Designing a helical minibinder against a TetR/AcrR family domain

The target is a TetR/AcrR family transcriptional regulator C-terminal domain-containing protein from Actinomycetes. Its site is mostly helical: a hydrophobic patch of F18, V21, L22, L39, F99, L103 and L107, bordered by R14, Y17, R24, K44, N51 and the acidic E104, D108 and E111.

Target sequence: MATRPLLGPNSLARSEYFYAVLDRAGLEGPRVTAAVGSLTYYGKGYAATENIWRGLRHDPAQEAELRDQAQRFIDRRAAAHPALARHAQLTNGDFDGSFALGLETILDGIEARIGR

Starting binder, 76 residues: MSKLVRFLIKVFLILQAAMDRLFERYYEDPEELEEEIEIFDEAIDEALEYFKEEKESKSIDVLEKMREEVKDKFLN

Computed backbone of the complex, before any changes:
Amino acid sequence: MATRPLLGPNSLARSEYFYAVLDRAGLEGPRVTAAVGSLTYYGKGYAATENIWRGLRHDPAQEAELRDQAQRFIDRRAAAHPALARHAQLTNGDFDGSFALGLETILDGIEARIGR
Amino acid sequence: MSKLVRFLIKVFLILQAAMDRLFERYYEDPEELEEEIEIFDEAIDEALEYFKEEKESKSIDVLEKMREEVKDKFLN
Repeated sequence: MATRPLLGPNSLARSEYFYAVLDRAGLEGPRVTAAVGSLTYYGKGYAATENIWRGLRHDPAQEAELRDQAQRFIDRRAAAHPALARHAQLTNGDFDGSFALGLETILDGIEARIGR
Repeated sequence: MSKLVRFLIKVFLILQAAMDRLFERYYEDPEELEEEIEIFDEAIDEALEYFKEEKESKSIDVLEKMREEVKDKFLN
């Protein structure tokens, strides 16, 4: 398992699918690779971040306490970082909603570049 | 881009992220992952049903490979 290559047959099939779908969308040239990268890294970052919060424990109460601690750390420094304090909402816990909003933003950007 | 293509990207990315989340936790207690594996499998079934109606054969193929990868890693 630790030696499973990133370029195994199923990994290549998933990459091919993603590139083919973006081709089908009408992207051309280096924008295809850039779009794949933007979407891939966004998805991987989301998965890793969610695992940090949930992978520590499968206990919702413990996850909520960790999020509350992080939020209080930010709030105590609001005078120095007011935009962060206003907008970082770690205790709300809507990762799926935040993921969807970010994904729509990325897709809008990709769509705006079709045919350019 | 067409609404269908945009939907394909969204579904694939959501499922890819879910699979990545499971794989990053491969060495954890399987009992703690069982619920998330079941949710992933159900999401694959729902997507497969839609793509069969839309005749998206390549989408079906990649989704079945993703299910197979999770099954091989956690349920063999």

All structures and outcomes here come from computation, and no affinity has been measured.

The binder's first helix lays I9, F12 and L13 on the patch, while its third runs past target N10, R14 and Y17. Each step modifies the current lead, initially this starting design.

Step 1, L8->Y, Y26->W and E56->A, is predicted to impair binding severely. Binder positions 8 and 26 make little or no contact before or after. A56 gives up the salt bridge to target R24, and binder V5 leaves R24 and A25. That loss may matter, but the substitutions are not separated.

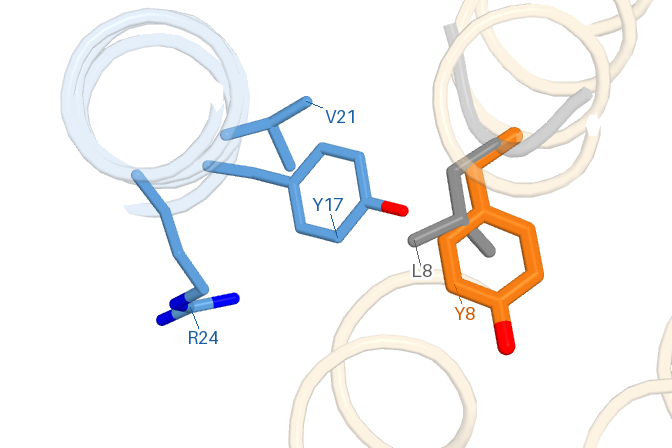
L8->Y beside target Y17, V21 and R24, with the old side chain gray, the new one orange and target residues blue. In every panel, a dashed line is a polar contact in that particular model; the text follows the consensus of the predictions, so the two can differ.

With M1->E, E32->R and K65->D in step 2, computed binding goes down. Binder M1 trades packing on target A25, E111 and I114 for a salt bridge to R24. R32 loses the hydrogen bond to target H58, and D65 only grazes A13. Any of these could contribute.

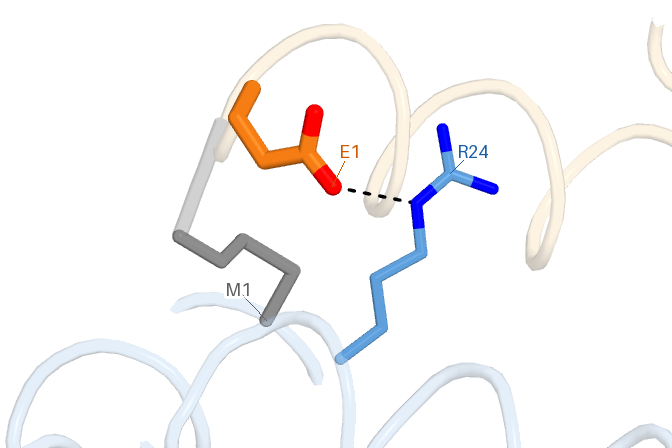
M1->E with target R24, the old binder overlaid on the new pose.

Step 3 combines R6->L, E36->D and E69->Y and is predicted to weaken binding. Leucine cannot keep R6's salt bridges to target E104, D108 and E111, and Y69 packs on target R14 without pairing with its charge. Position 36 was marginal already. The pose shifts, plausibly because charge pairs are lost on both sides of the site.

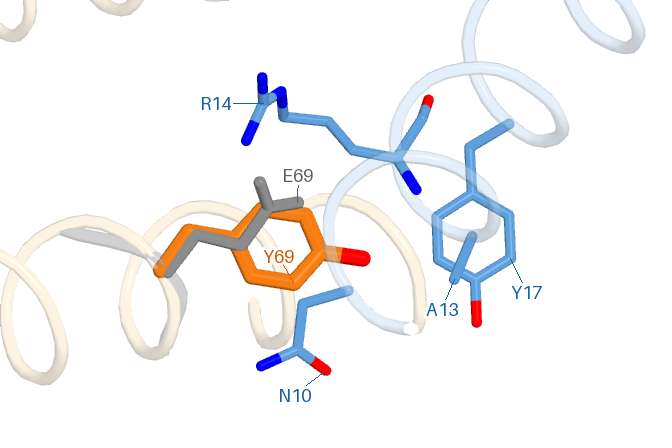
E69->Y with target N10, A13, R14 and Y17, the old binder overlaid on the new pose.

In step 4, L4->W, R6->N and L8->F are predicted to be very damaging. The binder repositions: N6 hydrogen-bonds to target A47, E50 and N51, far from R6's acidic partners, F8 meets target L6, and W4 finds no stable partner. Losing R6 again accompanies a shift, though the new aromatics may share the blame.

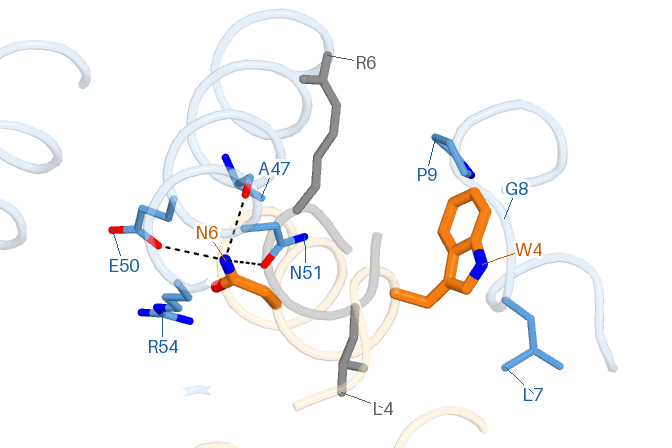
R6->N and L4->W near target A47, E50, N51 and R54, the old binder overlaid on the new pose.

Step 5, E28->S alone, is predicted to be harmful. This binder loop residue brushes target G55 and H58 before, and L56 after. Such faint contacts do not explain the result.

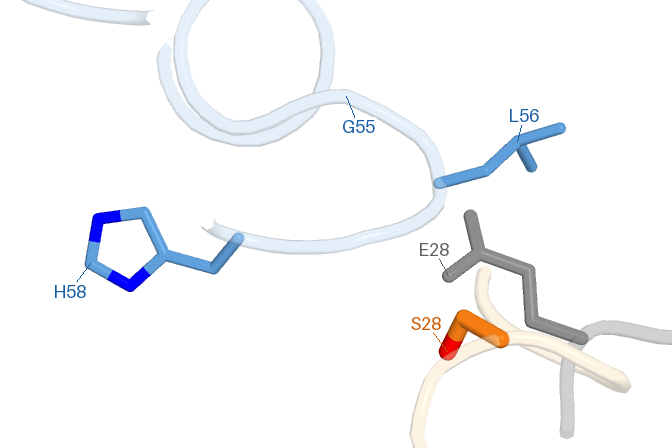
E28->S near target G55, L56 and H58.

Step 6 brings L13->I, E24->L and D29->Q, and is predicted to improve binding. I13 keeps target F18, L39 and L103 and exchanges F99 for T40. L24 replaces a hydrogen bond to target N51 with packing on A48 and N51, while position 29 stays off the target. Better nonpolar fit is a reasonable inference, though no single substitution can be credited. All three enter the current lead.

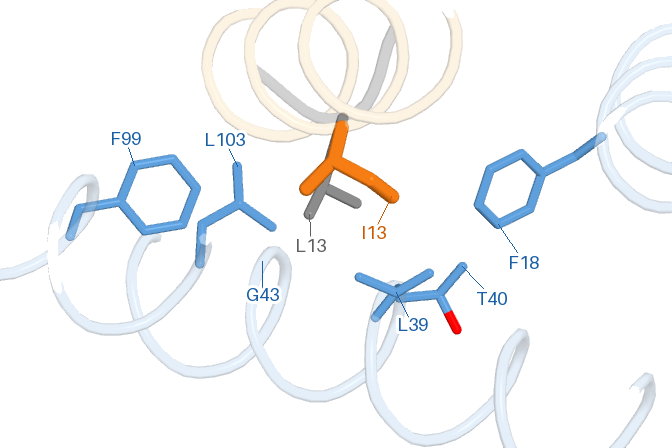
L13->I among target F18, L39, T40, G43, F99 and L103.

K58->A, in step 7, is predicted to be harmless. Alanine packs on target Y17 as lysine does, suggesting that the long charged side chain adds little. The current lead keeps K58.

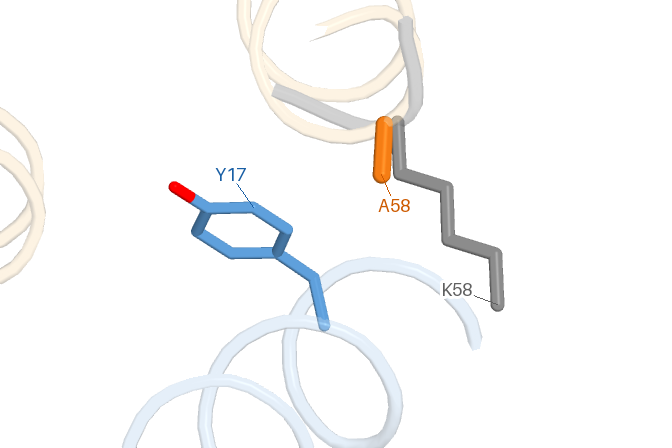
K58->A beside target Y17.

Step 8, K65->I, is predicted to strengthen binding. Lysine only skims target N10, whereas isoleucine packs against it, and binder M19 and E69 gain packing on target R14. A compact hydrophobic side chain probably seats this edge better, and removing a positive charge near R14 may help. I65 joins the current lead.

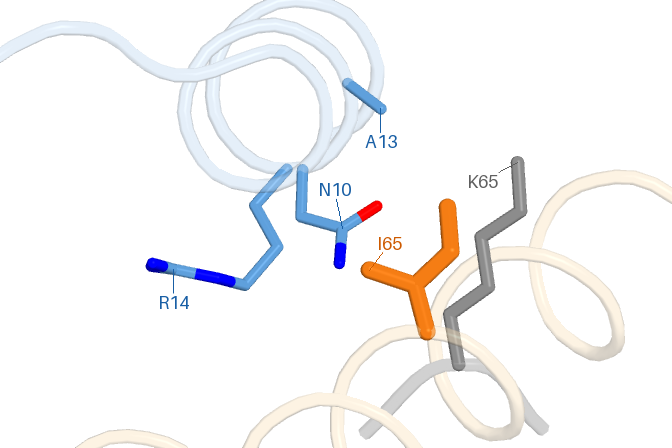
K65->I with target N10, A13 and R14.

Step 9 applies E28->S to this newer background, where it is predicted to be tolerated. Serine keeps the packing on target L56 and moves the hydrogen bond from R57's backbone to L56's. Given step 5, the effect seems to depend on context. E28 stays.

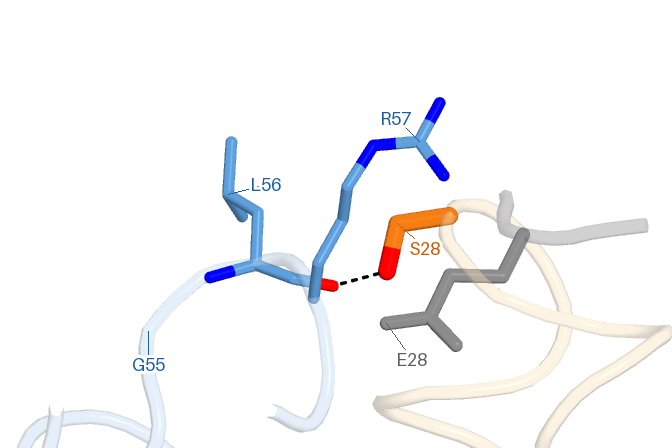
E28->S with target G55, L56 and R57.

Computed binding goes down sharply in step 10, with Q16->F, E28->S and S57->P. F16 packs on target R14 and F18 but loses glutamine's hydrogen bond to R14, and binder F12 loses its hold on both. S28 retains only packing on target L56. Position 57 has no lasting contact, although proline could disturb its helix.

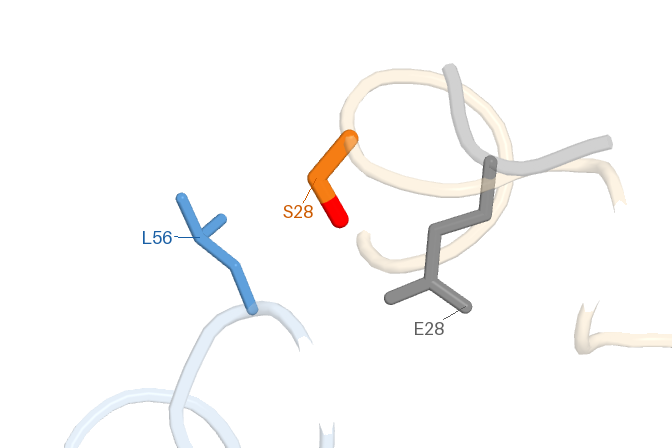
E28->S beside target L56, the old binder overlaid on the new pose.

Step 11, F12->I, E36->Y and E69->T, is predicted to weaken binding greatly. I12 keeps target Y17 and F18 but no longer reaches R14. Y36 forfeits a salt bridge to target R54, and T69 offers hydrogen bonds to N10 and R14 in place of packing and a salt bridge. A looser grip on these arginines is a plausible shared cause.

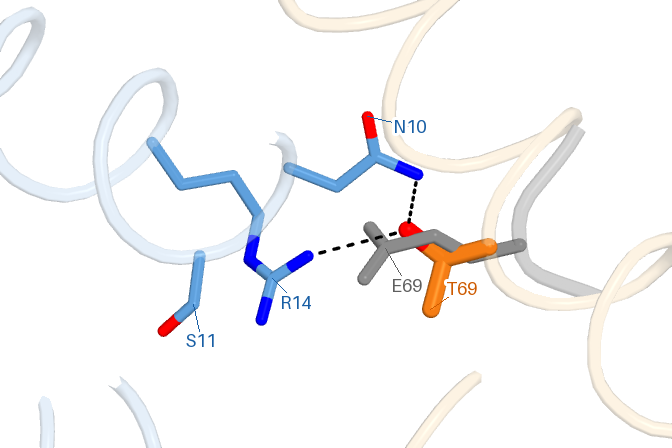
E69->T with target N10, S11 and R14.

Step 12 makes Q16->F by itself, which is predicted to be highly damaging. Again the hydrogen bond to target R14 goes, and the new ring takes over binder F12's packing on R14 and F18. The two rings appear to compete for space, and this substitution could alone account for step 10.

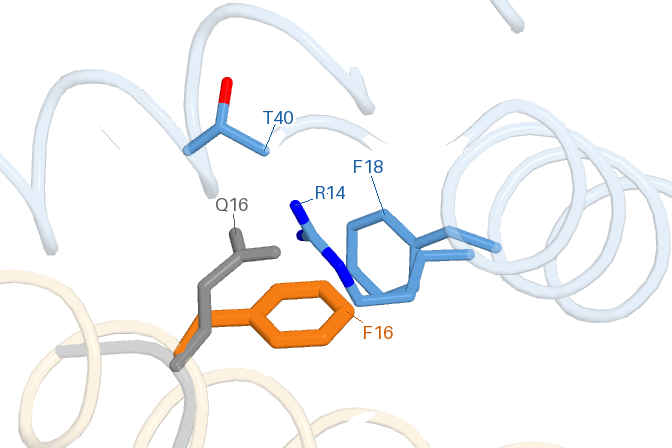
Q16->F with target R14, F18 and T40.

I9->W, in step 13, is predicted to impair binding heavily. Tryptophan touches the same target residues as isoleucine: F18, V21, L22, L39 and L107. However, binder M1 loses target A25, and V5 loses R24 and A25, as though the bulky ring props up the start of the helix.

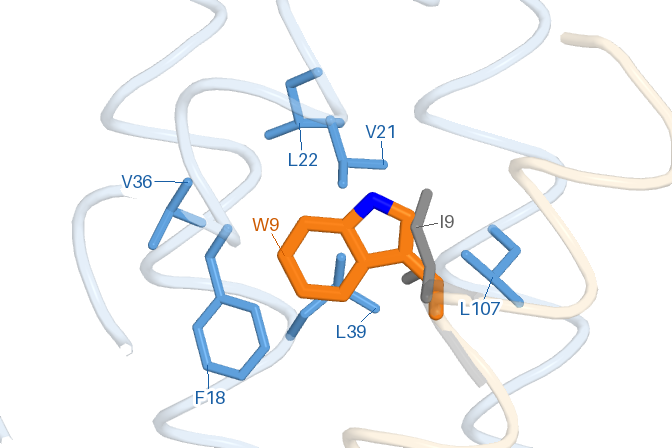
I9->W among target F18, V21, L22, V36, L39 and L107.

Step 14 makes L24->E, S59->A and I65->T, and computed binding goes down steeply. E24 retains target N51 but loses A47 and A48, A59 loses both hydrogen bond and packing with Y17, and T65 leaves N10. The pose shifts, bringing binder F40 and D41 onto target R14. Each substitution removes contact, so the blame cannot be apportioned.

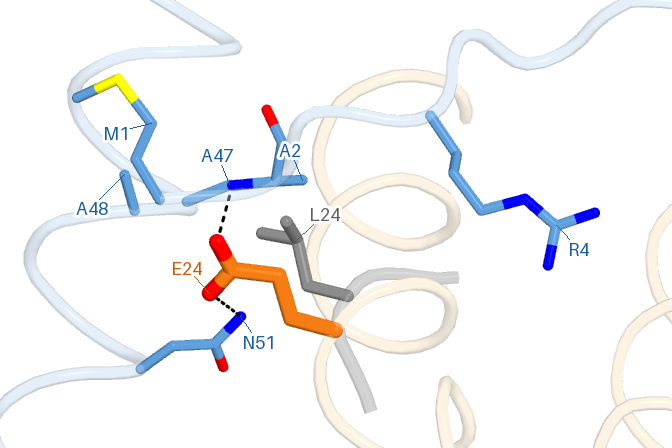
L24->E with target A47, A48 and N51, along with target M1, A2 and R4.

In step 15, R21->K is predicted to leave binding about unchanged. Lysine preserves the packing on target A47 and E50 and the backbone hydrogen bond with N51. It adds a salt bridge to E50, with no evident benefit, and the current lead retains R21.

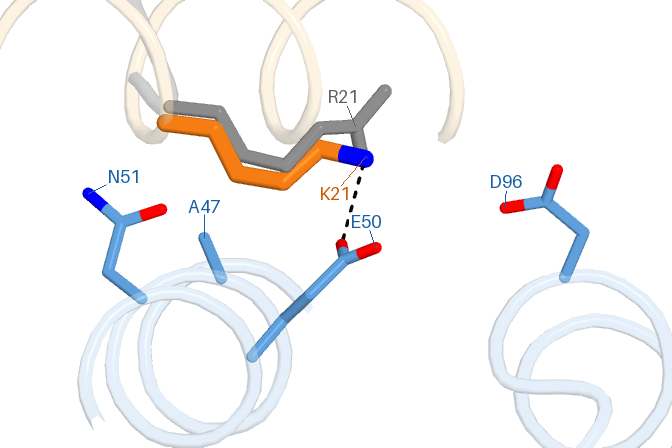
R21->K with target A47, E50, N51 and D96.

Step 16, V62->L, is predicted to be harmful. Both side chains pack on target R14 and Y17, but with leucine, binder F12 loses R14. The larger residue may crowd this shared surface.

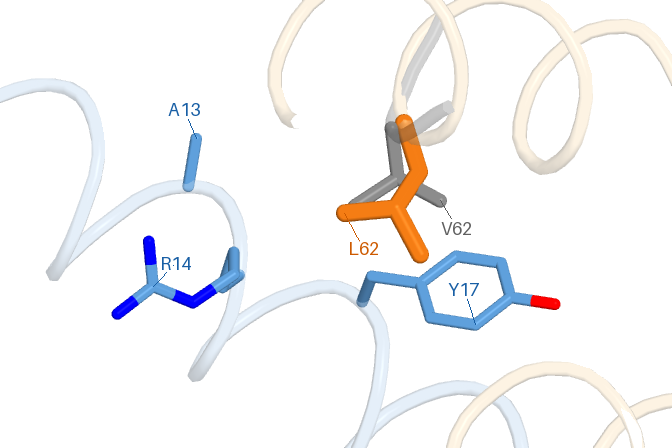
V62->L with target A13, R14 and Y17.

Step 17, I9->L, is predicted to weaken binding. Leucine keeps most of isoleucine's partners but misses target L39, and farther along the helix binder R21 and L24 lose contacts with N51. Together with step 13, this suggests that shape matters here as well as size.

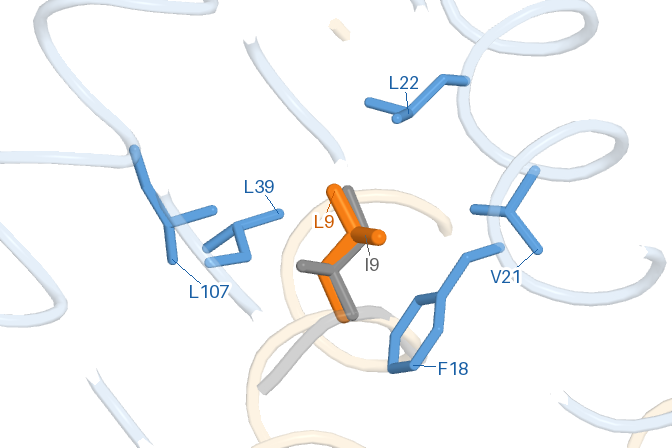
I9->L among target F18, V21, L22, L39 and L107.

With K58->L, E68->A and E69->V in step 18, computed binding goes down. L58 still packs on target Y17, and position 68 remains out of contact. V69 keeps target N10 but loses both packing and the salt bridge with R14, making it the likeliest, though unisolated, cause.

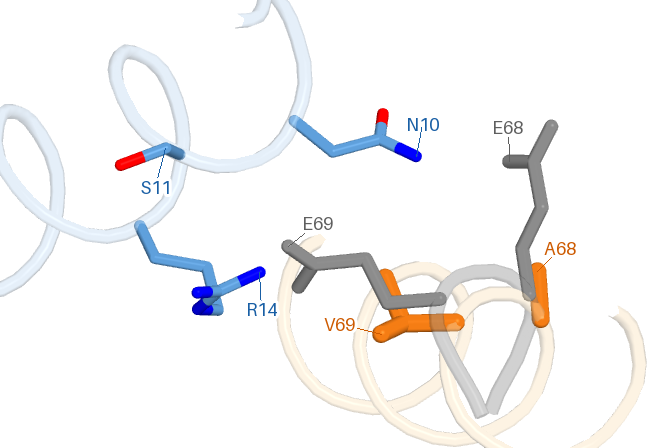
E69->V and E68->A near target N10, S11 and R14.

The best design is therefore the one from step 8, carrying L13->I, E24->L, D29->Q and K65->I. It is predicted to bind far better than the start, with a confidently modelled interface.

Final binder: MSKLVRFLIKVFIILQAAMDRLFLRYYEQPEELEEEIEIFDEAIDEALEYFKEEKESKSIDVLEIMREEVKDKFLN

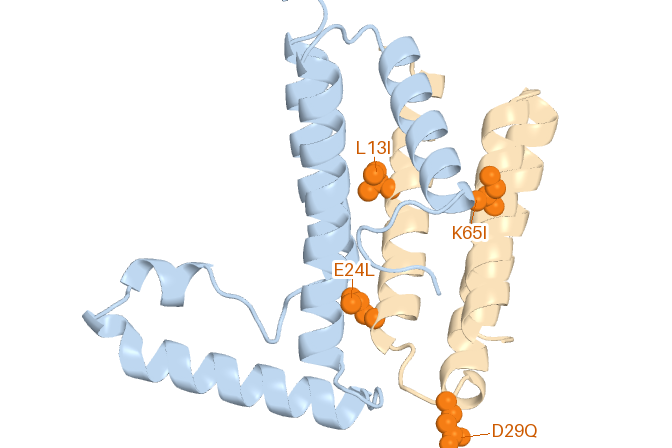
The final complex, target pale blue and binder pale orange, with side chains that differ from the start as orange spheres.

The predictions favor a closely fitted hydrophobic first helix. Binder position 9 prefers isoleucine to leucine or tryptophan, with F12 and I13 beside it on target F18 and L24 farther along on A47, A48 and N51. Around target N10, R14 and Y17, they favor polar Q16, small V62 and hydrophobic I65, each supported by a single substitution. Combined substitutions argue less directly for keeping M1, S59 and the charge pairs at the rim: binder R6 with the acidic cluster, E56 with R24 and E69 with R14. Position 21 accepts either arginine or lysine, and position 58 tolerates alanine. The things to avoid are extra bulk at 9, 16 or 62, anything that displaces F12 from target R14, and giving up those rim salt bridges.